A nanobody against the DjlA N-terminal domain

The target was a co-chaperone DjlA N-terminal domain-containing protein from Verrucomicrobiaceae: MTDHLASALLAAVSYIERRDVSEEIADEDVRVLEEIFHHLHLCSEAERECIRECARIVATQVTDARHRQSLSAVIENLDP

The starting binder was a nanobody: QVQLQESGGGLVQAGDSLRLSCAASGRTVVIYITGWFRQAPGKEREFVAGIRWIAGRTHYADFVKGRFTISRDNVKNTVYLQMNSLKPEDTAVYYCAASDGPYSGFSPGDFDYWGQGTQVTVSS

Modelled complex:
């Protein structure tokens, strides 16, 4: 059964990680990602593992290499 | 909490290079940005370079003009400042600083942890 909160979060984070933007917007995007991961680091280990598992599942479903790489980055960033 | 230890400072001649290191220990929090500041006698501490944890994005003060490069070794928990084409104007105490706050800027007030500083002296 898919965790829809985790899936929604991954869709948003992956979108930010994959977009091509100006240097100025990229700087702001990194700050936004820091805020997101700050909250995820405050979650329980069980909650973070739920997100990791969801990311692994989505990675088997996407065909775009950059999309897949963004999901791997999410998993890595959950381990500070 | 985090303890920061700078190393690599020294006395060099104009045109020389130096590599500063900032080793982090005792880390119990996530560090979102590590930066280098410098302070010359009688001057205020000023931002030199910073590196963010996400994507390793780097930021430089305008006076750097491509002469300095900040980098990070996540395995060693160490951040470096490679300083090339040094000028006497670069003479200062260089401080490593870190922030455990997301969305932080590059003002001294945005940084929570500071090292003791390492002296860099560039003779003409």
């Amino acid at each position: 059964m898919t965790d829809h909160l985790a899936s929604a979060l991954l869709a948003a984070v992956s979108y930010i990680e994959r977009r091509d933007v100006s240097e100025e917007i990229a700087d702001e995007d990194v700050r936004v990602l820091e805020e997101i991961f700050h909250h995820l680091h405050l979650c329980s280990e069980a909650e973070r593992e739920c997100i990791r598992e969801c990311a692994r599942i989505v990675a088997t479903q996407v065909t775009d290499a950059r999309h897949r790489q963004s999901l791997s980055a999410v998993i890595e960033n959950l381990d500070p | 909490q985090v303890q920061l230890q700078e190393s690599g400072g020294g006395l060099v001649q104009a045109g020389d290079s130096l590599r500063l290191s900032c080793a982090a220990s005792g880390r119990t929090v996530v560090i979102y940005i590590t930066g280098w500041f410098r302070q010359a006698p009688g001057k205020e501490r000023e931002f030199v370079a910073g590196i963010r944890w996400i994507a390793g994005r780097t930021h430089y003060a305008d006076f750097v003009k491509g002469r300095f490069t900040i980098s990070r070794d996540n395995v060693k928990n160490t951040v470096y400042l490679q300083m090339n084409s040094l000028k006497p104007e670069d003479t200062a105490v260089y401080y490593c600083a870190a922030s455990d706050g997301p969305y932080s800027g590059f003002s001294p007030g945005d940084f929570d942890y500071w090292g003791q500083g390492t002296q860099v002296t560039v003779s003409s």

The site was a largely helical surface with acidic residues (Glu23, Asp27, Glu34, Glu35), hydrophobic ones (Val30, Leu33, Phe37) and the histidines His38 and His41. Numbering runs sequentially along each chain, not by an antibody scheme, and edited residues are always the binder's. All structures and binding outcomes here were predicted, not measured.

The first variant had leucine in place of Trp53 (CDR2) and serine in place of Tyr103 (CDR3). It ranked better than the start and was carried forward. Position 53 made no lasting contact either way. Tyr103 had rested against target Arg31 and hydrogen-bonded through its backbone to Glu34, whereas serine only grazed them, so the contacts did not explain the gain.

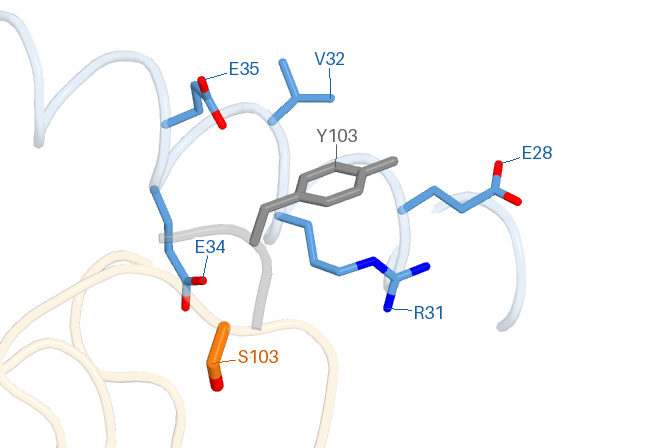
Serine in place of Tyr103 near target Arg31 and Glu34, with the old side chain gray, the new one orange and target residues blue. Only one of the repeated predictions is pictured each time, with dashes for its possible hydrogen bonds; some don't hold up in repeat predictions, and the text doesn't count them.

With isoleucine in place of Val30 (CDR1) and tyrosine in place of Arg52 (CDR2), the design ranked far worse than the best design so far and could not be docked reliably. Binder Val30 had touched target His41 and Pro80. Arg52 had lain across target Val30 and formed a salt bridge with Glu34, which neutral tyrosine cannot do.

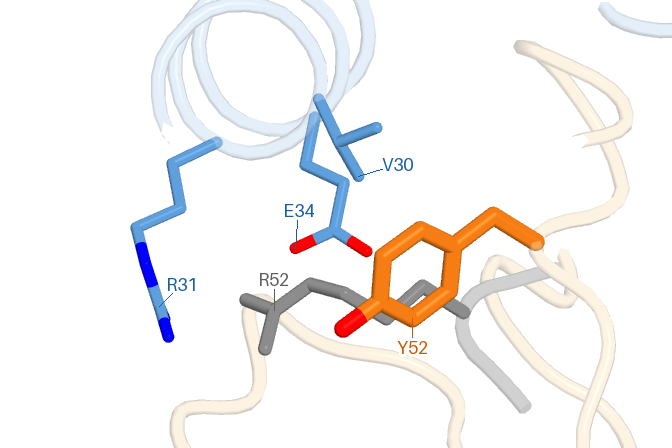
Tyrosine in place of Arg52, with target Val30 and Glu34.

Glycine in place of Pro102 and aspartate in place of Ser104, both in CDR3, gave much lower predicted affinity and no dependable binding mode. The proline ring had sat against target Glu34 and His38, while Ser104 skimmed Arg31. Glycine may have loosened the loop, and aspartate added negative charge near an acidic surface.

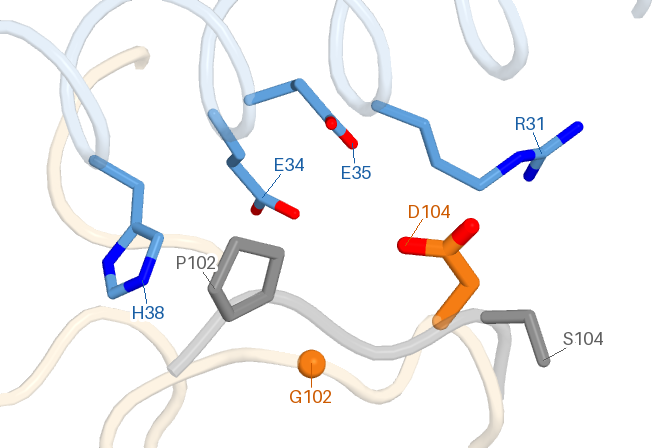
Glycine in place of Pro102 and aspartate in place of Ser104, overlaid on the earlier pose by target Arg31, Glu34 and His38.

Asparagine in place of Tyr32 (CDR1), lysine in place of Arg57 (CDR2) and threonine in place of Pro102 ranked far worse, leaving the placement uncertain. Tyr32 had hydrogen-bonded to target His41, and Arg57 had formed salt bridges with Glu23 and Asp27. Lysine keeps the charge but lacks arginine's broad hydrogen-bonding tip, though any of these edits could have been responsible.

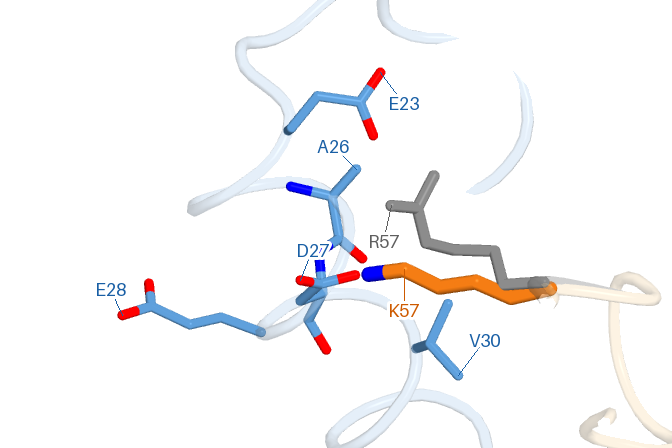
Lysine in place of Arg57, overlaid on the earlier pose by target Glu23 and Asp27.

Serine in place of Thr28 (CDR1), with phenylalanine in place of Tyr32, was expected to hurt. Position 28 stayed off the target. Phenylalanine still met target Glu34 and His38 and added Phe37, but lost His41 and its hydrogen bond, while binder Val30 lost target Pro80. The missing hydroxyl was the likeliest cause.

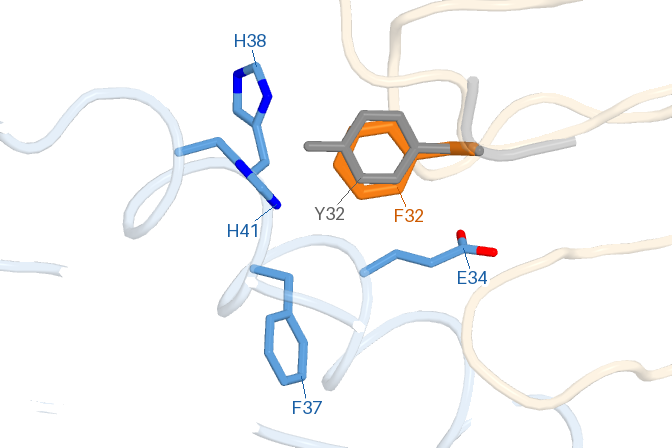
Phenylalanine in place of Tyr32, with target Glu34, Phe37, His38 and His41.

The next variant had methionine in place of Ile54 (CDR2), serine in place of Pro102 and lysine in place of Ser103. Predicted affinity fell sharply, and no trustworthy complex emerged. Ile54 had nestled among target Leu33, Glu34, Phe37 and Asn77, its backbone bonding to Asn77. Flexible methionine may have fitted less well, but the proline contact was at stake too.

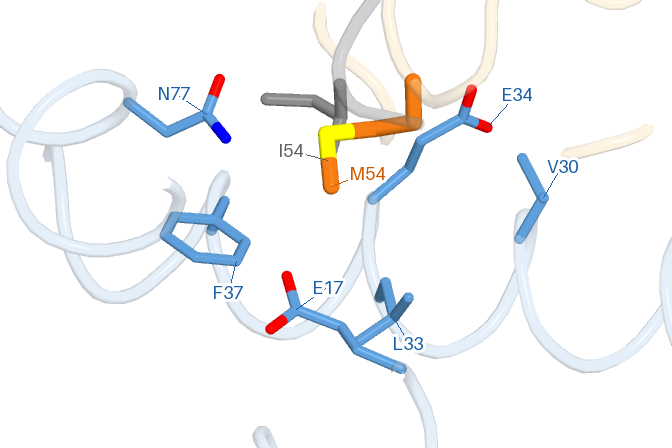
Methionine in place of Ile54, with target Leu33, Phe37 and Asn77.

Tryptophan in place of Tyr32, methionine in place of Pro102 and glycine in place of Ser103 ranked much worse, with no settled orientation. Tyr32 and Pro102 had both leaned on target Glu34 and His38, so enlarging them together may have crowded that spot.

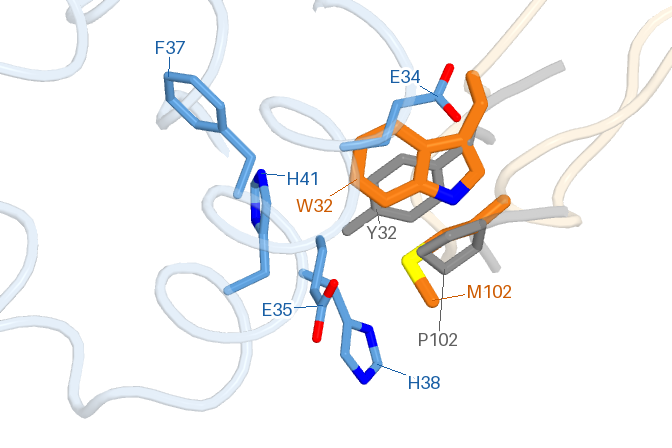
Tryptophan in place of Tyr32 and methionine in place of Pro102, with target Glu34, His38 and His41.

Alanine in place of Ile33 (CDR1), with tyrosine in place of Phe106 and arginine in place of Ser107 (both CDR3), was expected to help, and this became the best design so far. Ile33 had only brushed target Glu34, and none of the new residues held a contact. Binder His59 gained contact with target Asp27, suggesting an indirect effect.

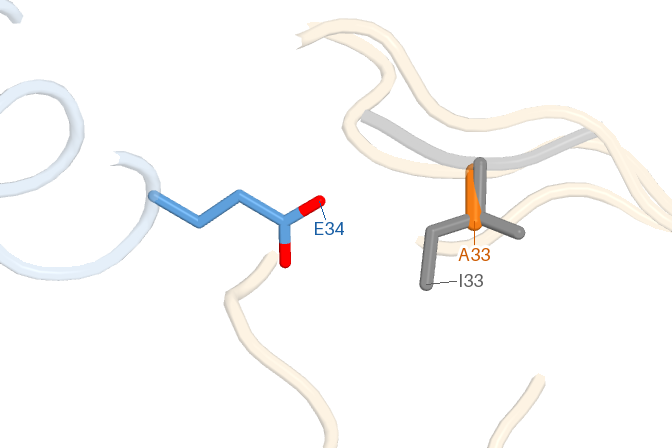
Alanine in place of Ile33, with target Glu34.

Threonine in place of Val30, asparagine in place of His59 (CDR2) and arginine in place of Pro102 ranked far worse, and the binder could not be placed with confidence. His59 had hydrogen-bonded to target Asp27, and Pro102 had touched Glu34, Glu35 and His38. Arginine suited those glutamates in charge, but perhaps not in shape.

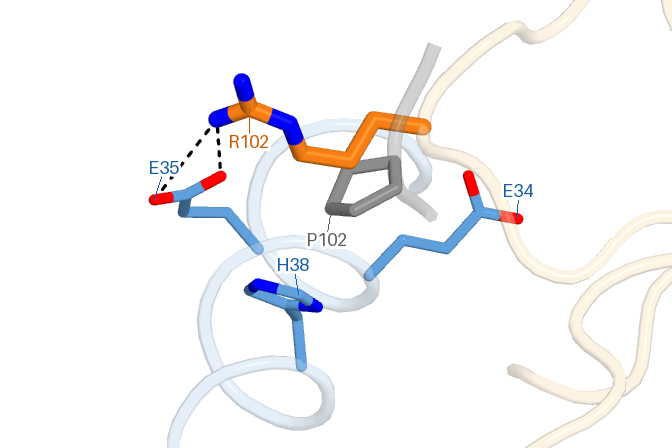
Arginine in place of Pro102, with target Glu34, Glu35 and His38.

Valine in place of Thr34 (CDR1) and serine in place of Gly101 (CDR3) gave much higher predicted affinity, and both were kept. Neither position held a target contact before or after, but their neighbors shifted. Binder Ile54 gained a backbone hydrogen bond to target Asn77, Ala55 met target Val30, and Ser103 bonded to the backbone of target Arg31. Binder Leu53, Ile54 and His59 gave up packing against target Pro80, Val30 and Asp27, respectively. The edits may have reseated the loops.

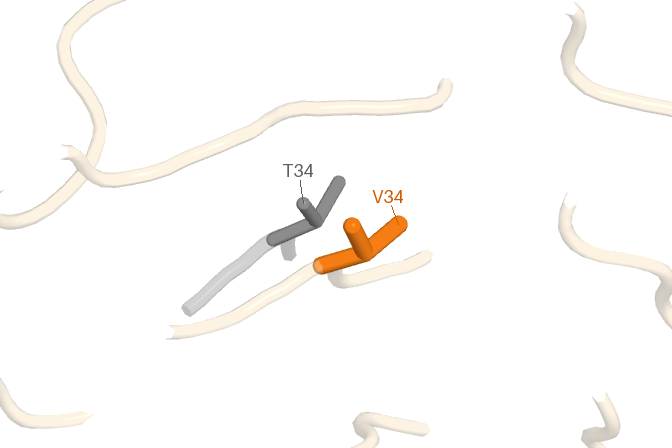
Valine in place of Thr34, with no target residue near enough to draw.

Glutamine in place of Tyr32 and lysine in place of His59 ranked far worse than this new best. Glutamine touched target Glu34 and bonded to its backbone, but missed His38 and His41. Lysine, despite its charge, lost the bond to target Asp27. Binder Arg57 and Ser103 also shed hydrogen bonds, suggesting wider loosening.

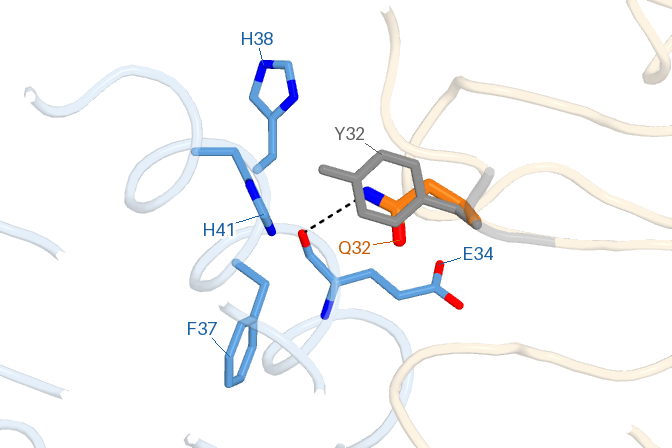
Glutamine in place of Tyr32, with target Glu34, His38 and His41.

Glycine in place of Val30 and isoleucine in place of Arg52 were expected to hurt badly, and yielded no credible docking. Glycine had no side chain to offer target His41 and Pro80, and isoleucine had no charge for Glu34.

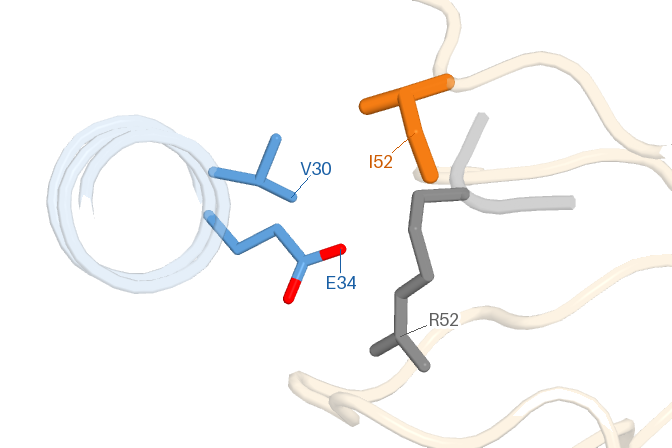
Isoleucine in place of Arg52, with target Val30 and Glu34.

For isoleucine in place of Val30 with proline in place of His59, predicted affinity was far lower. Isoleucine retained target His41 and Pro80, but proline could not hydrogen-bond to Asp27. Binder Arg57 lost target Ala26 and its bond to the Glu23 backbone, and binder Pro102 lost target Glu35. The new proline, possibly distorting CDR2, seemed the likelier cause.

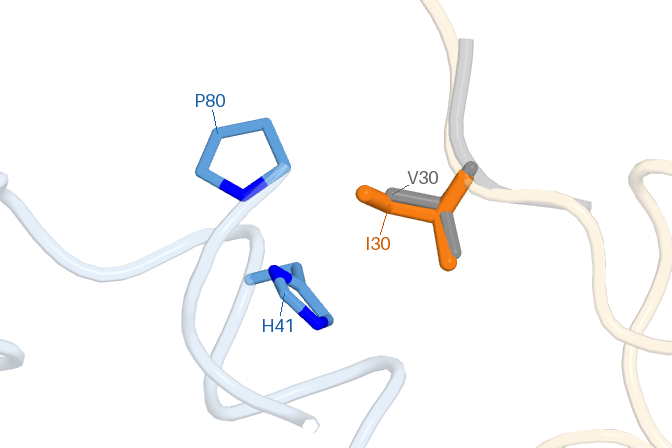
Isoleucine in place of Val30, with target His41 and Pro80.

Tryptophan in place of Arg27 (CDR1), leucine in place of Val30 and tyrosine in place of Arg57 ranked much worse. Position 27 lost a glancing contact with target Pro80, and leucine traded Pro80 for Phe37. Tyrosine still covered target Ala26 and Val30 but gave up the salt bridges to Glu23 and Asp27, suggesting that packing could not replace charge. Binder Ile54 and His59 lost hydrogen bonds too.

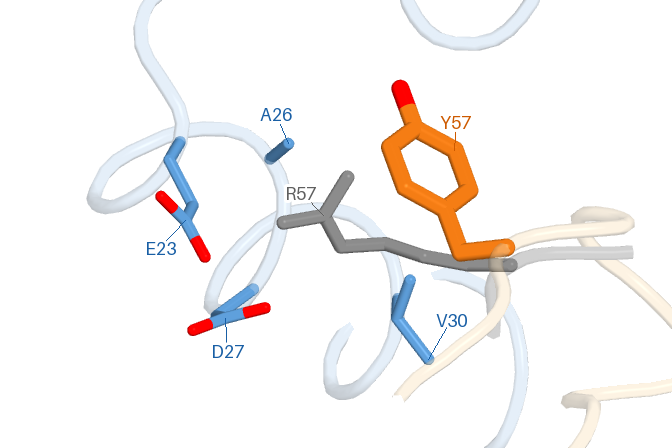
Tyrosine in place of Arg57, with target Glu23, Ala26, Asp27 and Val30.

Lysine in place of Arg52 and histidine in place of Leu53 lowered predicted affinity steeply, leaving the complex unresolved. Leu53 had only skirted target Asn77. Arginine's flat, forked tip may have mattered for engaging target Val30 and Glu34, though the histidine could also have interfered.

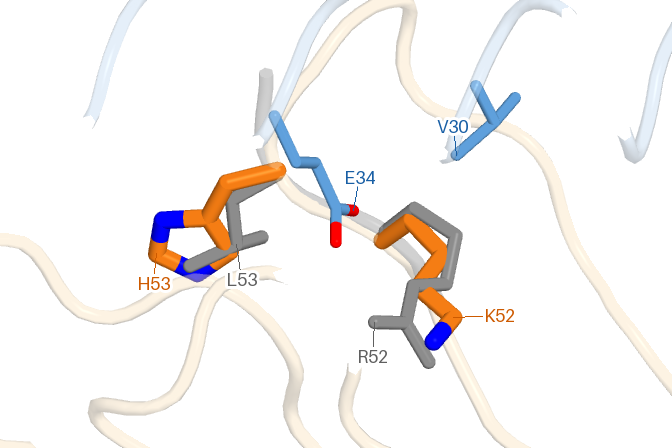
Lysine in place of Arg52 and histidine in place of Leu53, overlaid on the earlier pose by target Val30 and Glu34.

Aspartate in place of Tyr32 and proline in place of Arg57 ranked far worse, without a reliable fit. Aspartate replaced the ring beside target Glu34 with a like charge, and proline could not pair with Glu23 or Asp27.

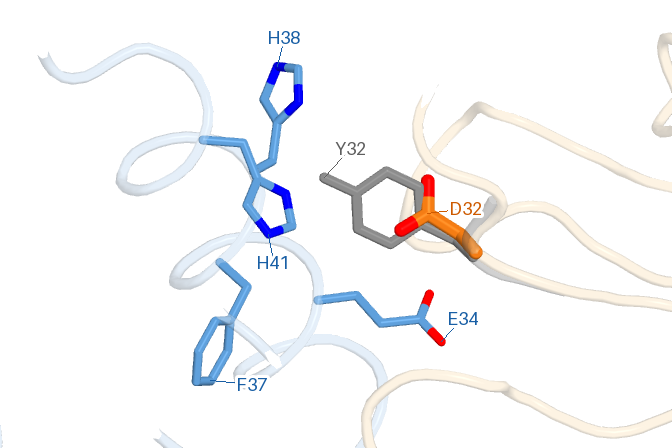
Aspartate in place of Tyr32, overlaid on the earlier pose by target Glu34, His38 and His41.

Glycine in place of Arg57 and valine in place of Pro102 were expected to hurt greatly, and the binding mode became uncertain. Glycine removed the side chain that bridged target Glu23 and Asp27. Valine stayed hydrophobic but lacked proline's backbone constraint.

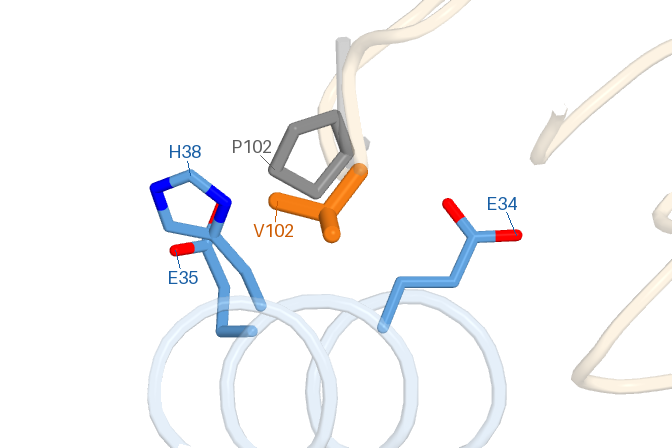
Valine in place of Pro102, overlaid on the earlier pose by target Glu34, Glu35 and His38.

With glutamate in place of Arg52 and threonine in place of Ser103, predicted affinity was much lower and no convincing arrangement appeared. Charge reversal probably turned attraction to target Glu34 into repulsion. Ser103 had hydrogen-bonded to target Arg31, Glu34 and Glu35, where threonine's extra methyl may have intruded.

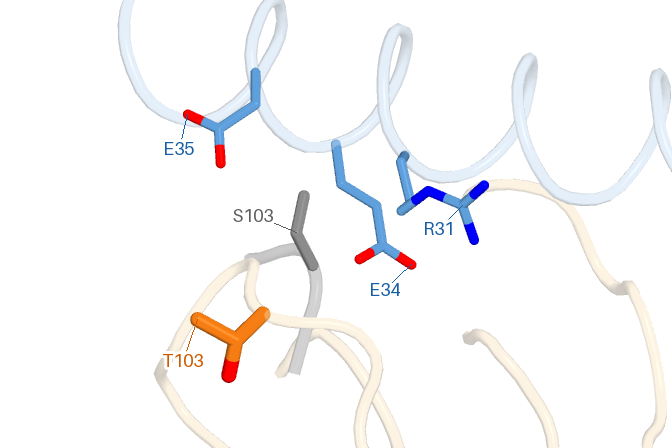
Threonine in place of Ser103, overlaid on the earlier pose by target Arg31, Glu34 and Glu35.

The best design overall carried Ala33, Val34, Leu53, Ser101, Ser103, Tyr106 and Arg107. It ranked far better than the start and had a confidently predicted interface: QVQLQESGGGLVQAGDSLRLSCAASGRTVVIYAVGWFRQAPGKEREFVAGIRLIAGRTHYADFVKGRFTISRDNVKNTVYLQMNSLKPEDTAVYYCAASDSPSSGYRPGDFDYWGQGTQVTVSS

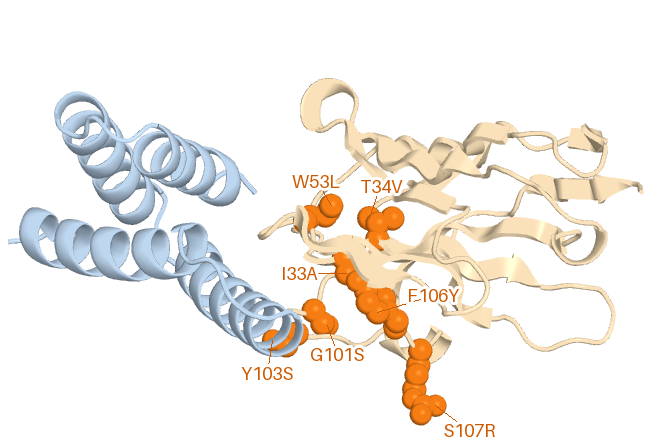
The final complex, with the target pale blue, the binder pale orange and the changed side chains as orange spheres.

The predictions favored arginines at binder positions 52 and 57, facing target Glu34 and the Glu23–Asp27 pair, with histidine at 59 also bonding to Asp27. They favored tyrosine at 32, its hydroxyl apparently reaching target His41, and compact hydrophobic side chains at 30, 54 and 102: valine by target His41 and Pro80, isoleucine by Leu33 and Phe37, and proline by Glu34 and His38. A small, polar serine at 103 suited target Arg31 and Glu35. Because edits came in groups, each preference remained an inference. The gains came mostly with edits beside or behind the contact residues, and the predictions argued against replacing either arginine, Tyr32 or Pro102, or bringing negative charge toward this acidic face.